Substitutions in a nanobody against a Phascolarctobacterium single-stranded DNA-binding protein

The nanobody covered a surface of β-strands and a short loop on its target, the single-stranded DNA-binding protein of Phascolarctobacterium. Aromatic and aliphatic side chains lay there among charged, mostly basic ones. Structures and changes in binding were all predicted by computer, not measured at the bench.

Target sequence: MNNIEVTGRLTKDPEIKYTATGVVVAKFRLAENIYNKKEGKKDAQFHNVVAFGKVAENIGNTLSKGRKIHVSGSVKHSNYLKDEERRTFTEIAVRTFEYCDSKPDTNTTPKPAA

Starting nanobody: QVQLVESGGGLVQAGGSLRLSCAASGSLFFAIGMGWYRQAPGKQRELVAVIRSYGGTKYADSVEGRSTISSDNAKNTVYLQLSSLKPEDTAVYYCNAIMQISPFSDDVEDYWGQGTQVTVSS

Predicted starting complex, target first:
């Protein structure tokens, strides 16, 4: 079983892309706050998150920068060689997500950060 | 990790048509390009047609106007329809997938099928 649960806030609006076969792809990053007992403060851990298909469409239609969500999914590690150098890439593939904050008020759109 | 298997090749008379299929046994969610190449005896492998995630489709001049590339994501399959076949279309046809390592990475890997023979008799 490969399962991960993460609660965090989107650092930017999701980026929407398409595969060569027309499947919707959504990608974004979640900032997870972690309490650092050594320094007595909050740190952030960042997760690269990807979704495909109908879940990705829903993400693109409903999520934006600063939204807090809970993601359930799987961890994918990609290990490969490029130019004779070993590289590793880690991401979360979304299975489902849930809102953890209030839905934004449609009458008062938040202004984008500059 | 995707495996590509071509089918639909065979012997056909000039002027005829074939539909080639490329079935993937893994996920194509990271595919940024899917296409068909061919290699005739004694020649280099050449592009026939490609679907790209951005920029649409592209055809080699030699098949433009008589070929159509398409996909069916529910079947995890890419098709090449060839019509008005000529003896010079005789070749082994290979399916190719260009796969990103991740949507967050510019790094790619190429995947190839084992090929399907198309023979066009005059």
């Amino acid at each position: 079983m490969n399962n991960i649960e993460v609660t965090g806030r989107l650092t930017k609006d999701p980026e929407i892309k398409y595969t060569a076969t027309g499947v919707v792809v959504a990608k974004f990053r979640l900032a997870e706050n972690i309490y650092n007992k050594k320094e007595g403060k909050k740190d952030a851990q960042f997760h690269n998150v990807v979704a495909f298909g109908k879940v990705a469409e829903n993400i693109g239609n409903t999520l934006s920068k600063g939204r807090k969500i809970h993601v359930s999914g799987s961890v994918k590690h990609s290990n490969y060689l490029k130019d004779e150098e070993r590289r590793t890439f880690t991401e979360i593939a979304v299975r489902t997500f849930e809102y953890c904050d209030s839905k934004p008020d449609t009458n008062t759109t938040p202004k984008p950060a500059a | 990790q995707v495996q590509l298997v071509e089918s639909g090749g065979g012997l056909v008379q000039a002027g005829g048509s074939l539909r080639l299929s490329c079935a993937a046994s893994g996920s194509l969610f990271f595919a940024i390009g899917m296409g068909w190449y061919r290699q005739a005896p004694g020649k280099q492998r050449e592009l026939v047609a490609v679907i790209r995630s951005y920029g649409g489709t592209k055809y080699a001049d030699s098949v433009e106007g008589r070929s159509t590339i398409s996909s069916d994501n529910a079947k995890n399959t890419v098709y090449l329809q060839l019509s008005s076949l000529k003896p010079e279309d005789t070749a082994v046809y290979y399916c190719n997938a260009i796969m990103q390592i991740s949507p967050f990475s510019d790094d790619v890997e190429d995947y190839w099928g084992q090929g399907t023979q198309v023979t066009v008799s005059s």

Numbering ran sequentially along each chain, not by an antibody scheme, and residues belong to the nanobody unless marked as the target's. At the start, CDR3 lay across the strands, while CDR1, CDR2 and nearby framework gathered around the target's A20–T21 loop. Each mutant was built on and compared with the baseline, the best design up to that point.

1. Computed against the starting design, F104Y was strongly negative for binding. F104, in CDR3, had rested against target K27, F28, N48, V49 and F89, whereas the mutant could not be placed reliably. The added hydroxyl may have suited this snug site poorly.

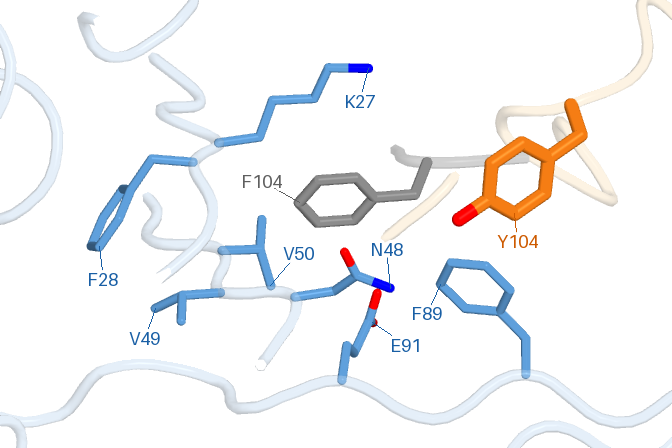
F104Y laid onto the earlier pose, with the old side chain gray, the new one orange and target residues, including K27, F28 and F89, blue. Here and below, any dashes link polar atoms that lie close in one sampled model; some don't hold up in repeat predictions, and the text doesn't count them.

2. Here I51L was examined, and it enhanced predicted binding. In CDR2, I51 had packed against target A20, which leucine only grazed, and F104 lost its contact with target F28. These losses did not explain the gain. I51L entered the baseline.

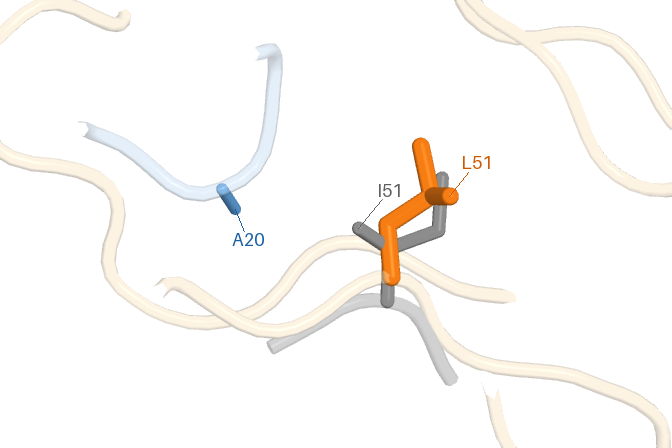
I51L beside target A20.

3. The modelled effect of R52E+S105F was highly unfavorable. R52 had only brushed target A20, and S105 target Y80, yet the mutant had no dependable binding mode. Either the charge reversal or the bulky new ring could have been responsible.

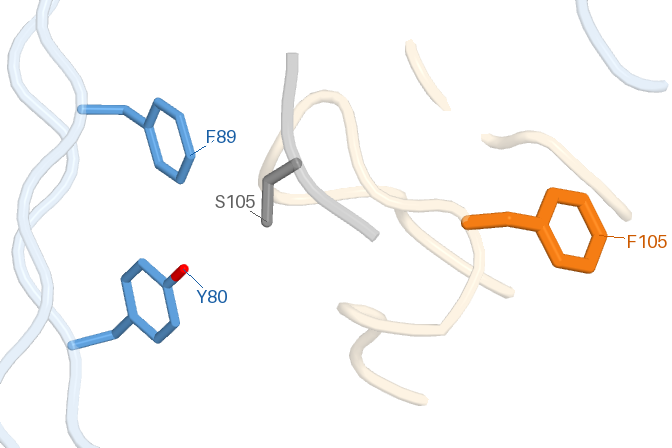
S105F laid onto the earlier pose, near target Y80 and F89.

4. F29M+F30M+G33L+S105Y was evaluated next, and was predicted to bind far more loosely than the baseline. In CDR1, F29 had lain against target V23 and F52, and F30 against target F52 and K76. G33 and S105 had made only marginal contact. No reliable complex emerged, so the removal of two rings could not be separated from the added bulk at 33 and 105.

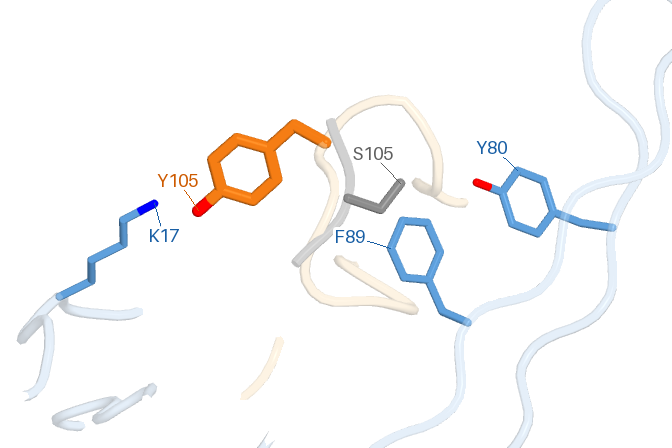
S105Y laid onto the earlier pose, near target K17, Y80 and F89.

5. Owing to L28I+P103A+D107Y, the modelled complex strengthened. P103 had contacted target V25, V50 and F52. Alanine kept only V50 among these, but its backbone hydrogen-bonded to target E91 as well as K27, plausibly using the amide hydrogen that proline lacks. F104 also gained contact with target E91. Y107 still packed against target Y80 but gave up aspartate's hydrogen bond there and its salt bridge to target K82, while residue 28 stayed peripheral. All three substitutions were carried forward, their separate contributions unresolved.

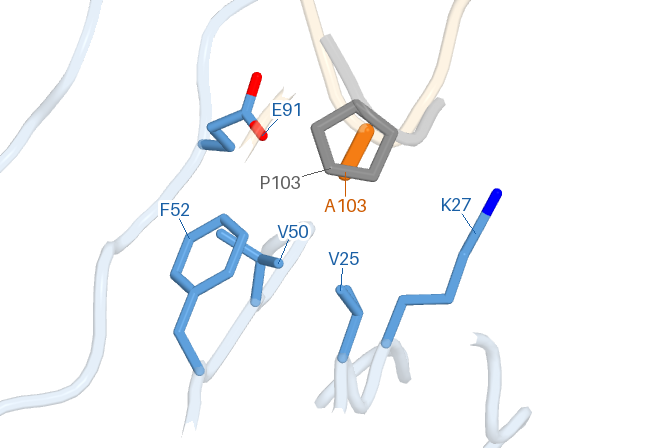
P103A among target V25, K27, V50, F52 and E91.

6. Given S102R, predicted binding dropped sharply. S102 had sat against target F89 and hydrogen-bonded to target E91. Arginine might in principle pair with that glutamate, but the mutant found no convincing placement, suggesting too little room for a long side chain.

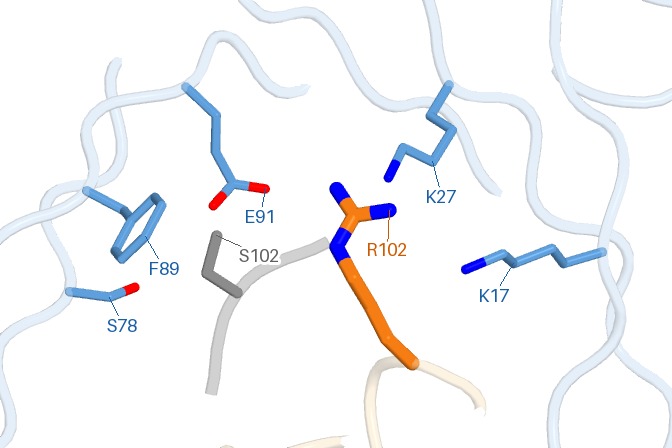
S102R laid onto the earlier pose, near target K27, S78, F89 and E91.

7. Compared with the baseline, I101S was computed to be strongly negative for binding. Serine kept the backbone hydrogen bond to target S78 and added one to target K76, but lost isoleucine's packing against target Y80. Covering that aromatic ring apparently mattered more than the extra bond.

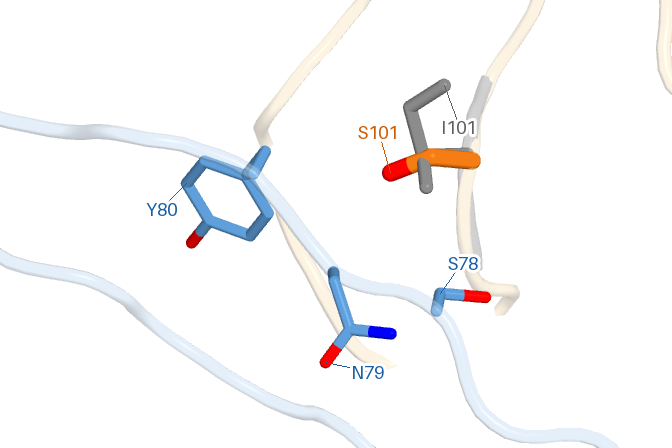
I101S beside target S78, N79 and Y80.

8. When L51H+S102T+Y107W was examined, predicted binding was greatly diminished. T102 preserved serine's contacts and W107 reached target K82 as well as Y80, but H51 scarcely met target A20, against which L51 had by then settled. F29 and N73 left target V23, N73 traded its hydrogen bond to target T21 for packing, and S53 and Y54 gained bonds to the target backbone. This rearrangement around the loop may have been costly, although no substitution was isolated.

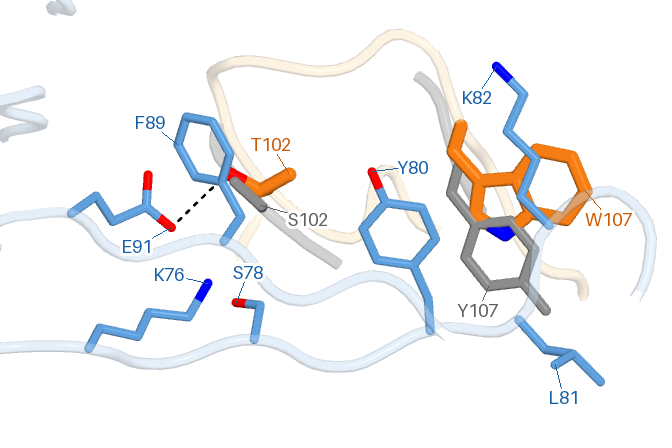
S102T and Y107W with target Y80, K82, F89 and E91.

9. The predicted effect of F30G+Y107D was favorable. Glycine gave up the packing of F30 against target F52. The restored aspartate hydrogen-bonded to target Y80, contacted target K82 and formed a salt bridge with target R87, a plausible match for this basic patch. S53 also exchanged hydrogen bonds to the target backbone for packing against target T19. Both substitutions were kept, and either could have driven the gain.

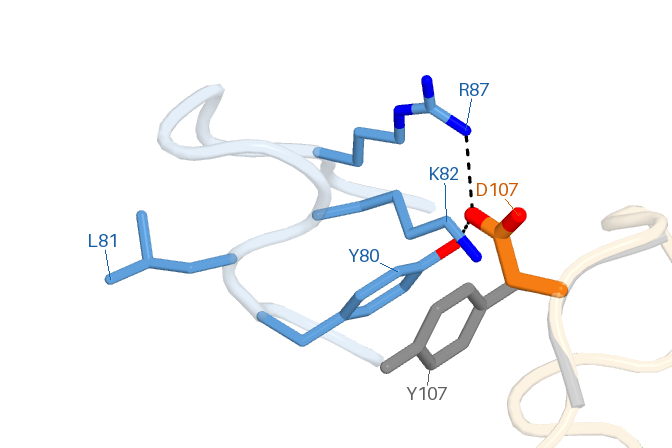
Y107D beside target Y80, K82 and R87.

10. I28L+K58N+I98N+V108T was evaluated next, and was predicted to bind more tightly than the baseline. Residue 28 merely shifted its glancing contact from target T21 to T19, and the other three had no persistent contact before or after. The contacts therefore offered no explanation. All four substitutions joined the baseline.

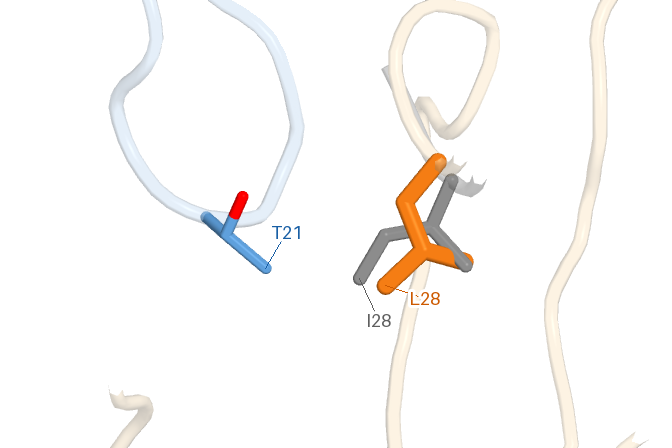
I28L near target T21.

11. Owing to F104Y, now made on this baseline, the modelled complex weakened greatly. Tyrosine retained the ring's contacts with target K27, N48, V49, F89 and E91, and added hydrogen bonds to the backbone of target F28 and V49. Those bonds perhaps failed to repay the cost of desolvating and fitting the hydroxyl, a reading consistent with mutant 1.

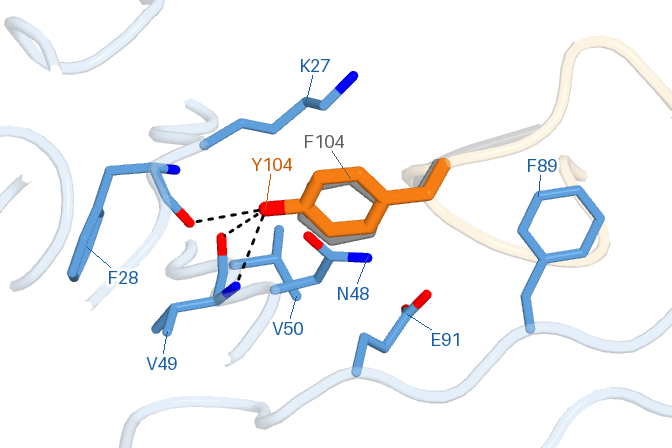
F104Y among target K27, F28, N48, V49, F89 and E91.

12. Given F29Y+R52E+S102F+F104Y, expected binding fell steeply. The substitutions added hydroxyls to two packed rings, reversed a charge near target A20 and replaced the serine bonded to target E91. The mutant's position on the target was uncertain. F104Y alone had caused a large loss, so little could be inferred about the others.

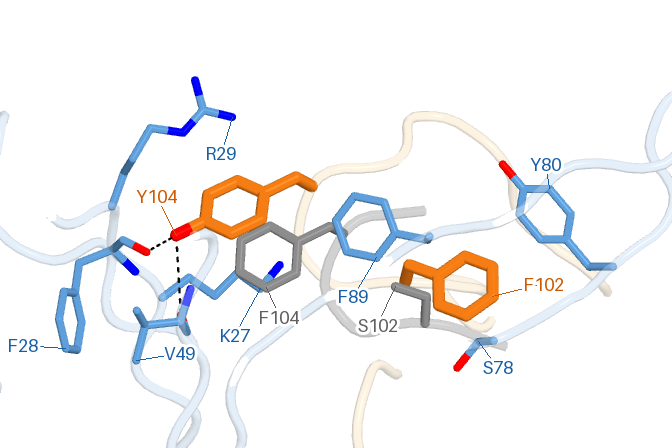
F104Y and S102F with target K27, F28, V49, Y80 and F89.

13. Computed against the baseline, F29M+S53G+I101S was strongly negative for binding. M29 still lay against target V23 and F52, but G53 barely reached target T19, where serine had packed. S101 lost target Y80 and the backbone bond to target K76, and F104 parted from target F89. The loss at target Y80 echoed mutant 7 and probably contributed.

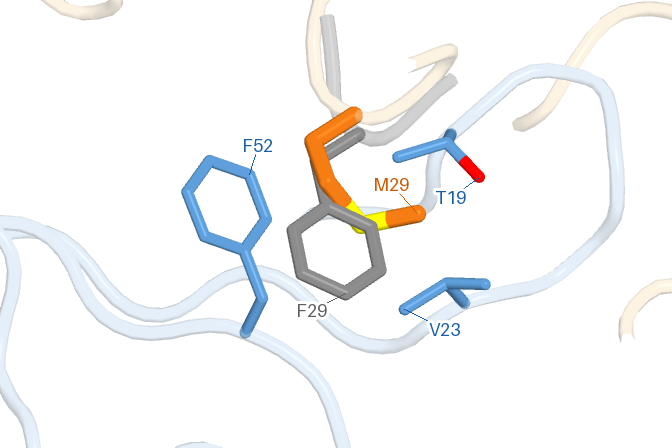
F29M beside target T19, V23 and F52.

14. Here I101R was examined, and it diminished predicted binding. Arginine kept the packing against target Y80 and the backbone bond to target S78, but not the bond to target K76. Its aliphatic stem may have partly stood in for isoleucine, which would fit a milder penalty than serine had incurred on an earlier baseline.

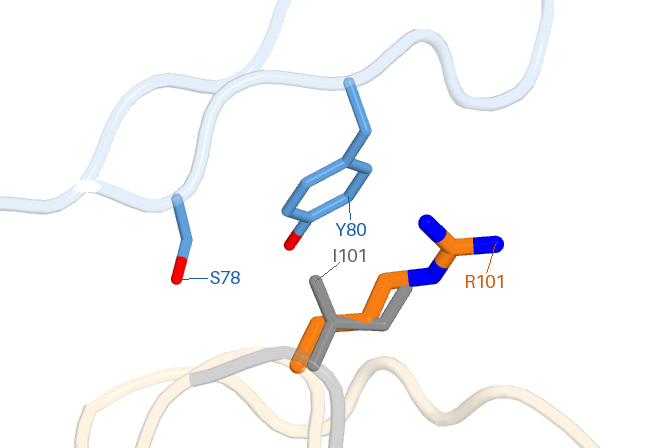
I101R beside target S78 and Y80.

15. The modelled effect of A103N+D107L was highly unfavorable. A103 had fitted against target V50 with its backbone bonded to target K27 and E91, and D107 had paired with target K82 and R87. No trustworthy pose was obtained. Asparagine may have crowded the first site, and leucine could not supply the charge at the second.

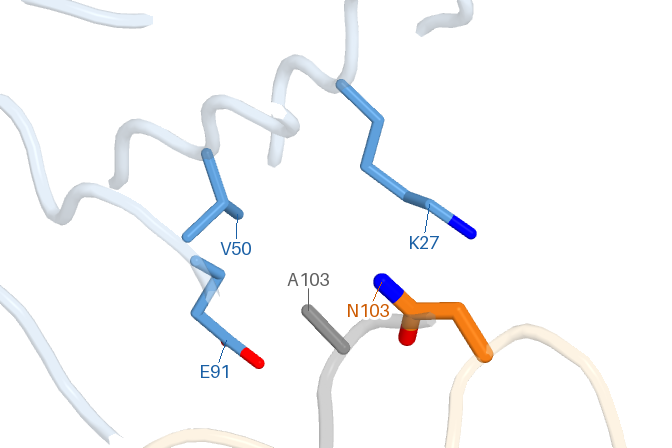
A103N laid onto the earlier pose, near target K27, V50 and E91.

16. I32V+L51I+N98I+A103P was evaluated, and was predicted to bind far more loosely than the baseline. L51 had packed against target A20, I32 had grazed it, and N98 had made no lasting contact. The mutant had no well-defined placement. Proline would have removed the backbone donor at 103, but P103, I51 and I98 had all been accommodated in the starting design, so I32V or the changed background may have mattered.

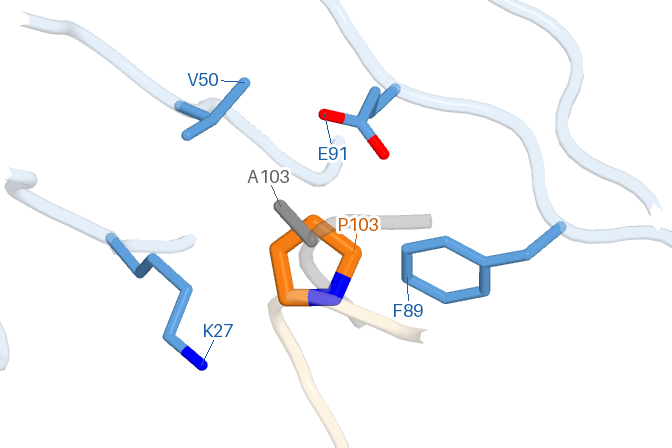
A103P with target K27, V50, F89 and E91.

Mutant 10 was the best design overall. It differed from the start by F30G+I51L+K58N+I98N+P103A+V108T and was predicted to bind far better, through a confidently modelled interface.

Final nanobody: QVQLVESGGGLVQAGGSLRLSCAASGSLFGAIGMGWYRQAPGKQRELVAVLRSYGGTNYADSVEGRSTISSDNAKNTVYLQLSSLKPEDTAVYYCNANMQISAFSDDTEDYWGQGTQVTVSS

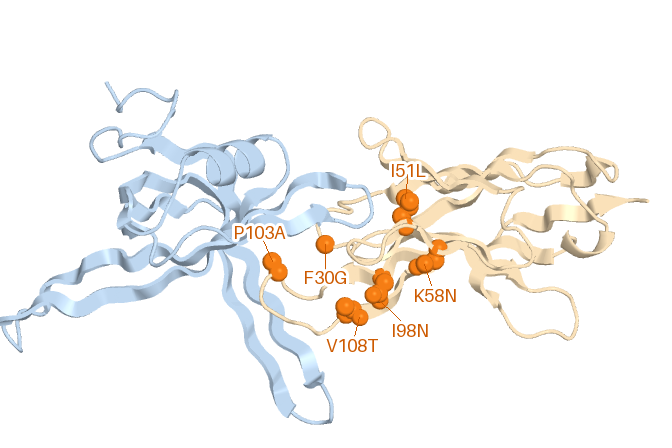
The whole final complex, with the target pale blue, the nanobody pale orange and side chains that differ from the start as orange spheres.

The predictions favored an interface carried mainly by CDR3. Single substitutions supported a hydrophobic isoleucine at 101 against target Y80, a small hydrogen-bonding serine at 102 beside target F89 and E91, and phenylalanine at 104. Combined substitutions pointed less directly to alanine at 103, with its backbone free to bond, and aspartate at 107, facing target K82 and R87. Near the target loop, leucine was preferred to isoleucine at 51, while F29 covered target V23 and F52, and A31, S53, S71 and N73 held target T19–T21. The predictions argued against tyrosine at 104, arginine at 102, and serine or arginine at 101. Aromatic residues at 105 and glutamate at 52 were also suspect, although tested only in combination. Extra hydrogen bonds did not compensate for making the nonpolar side chains at 101 and 104 more polar.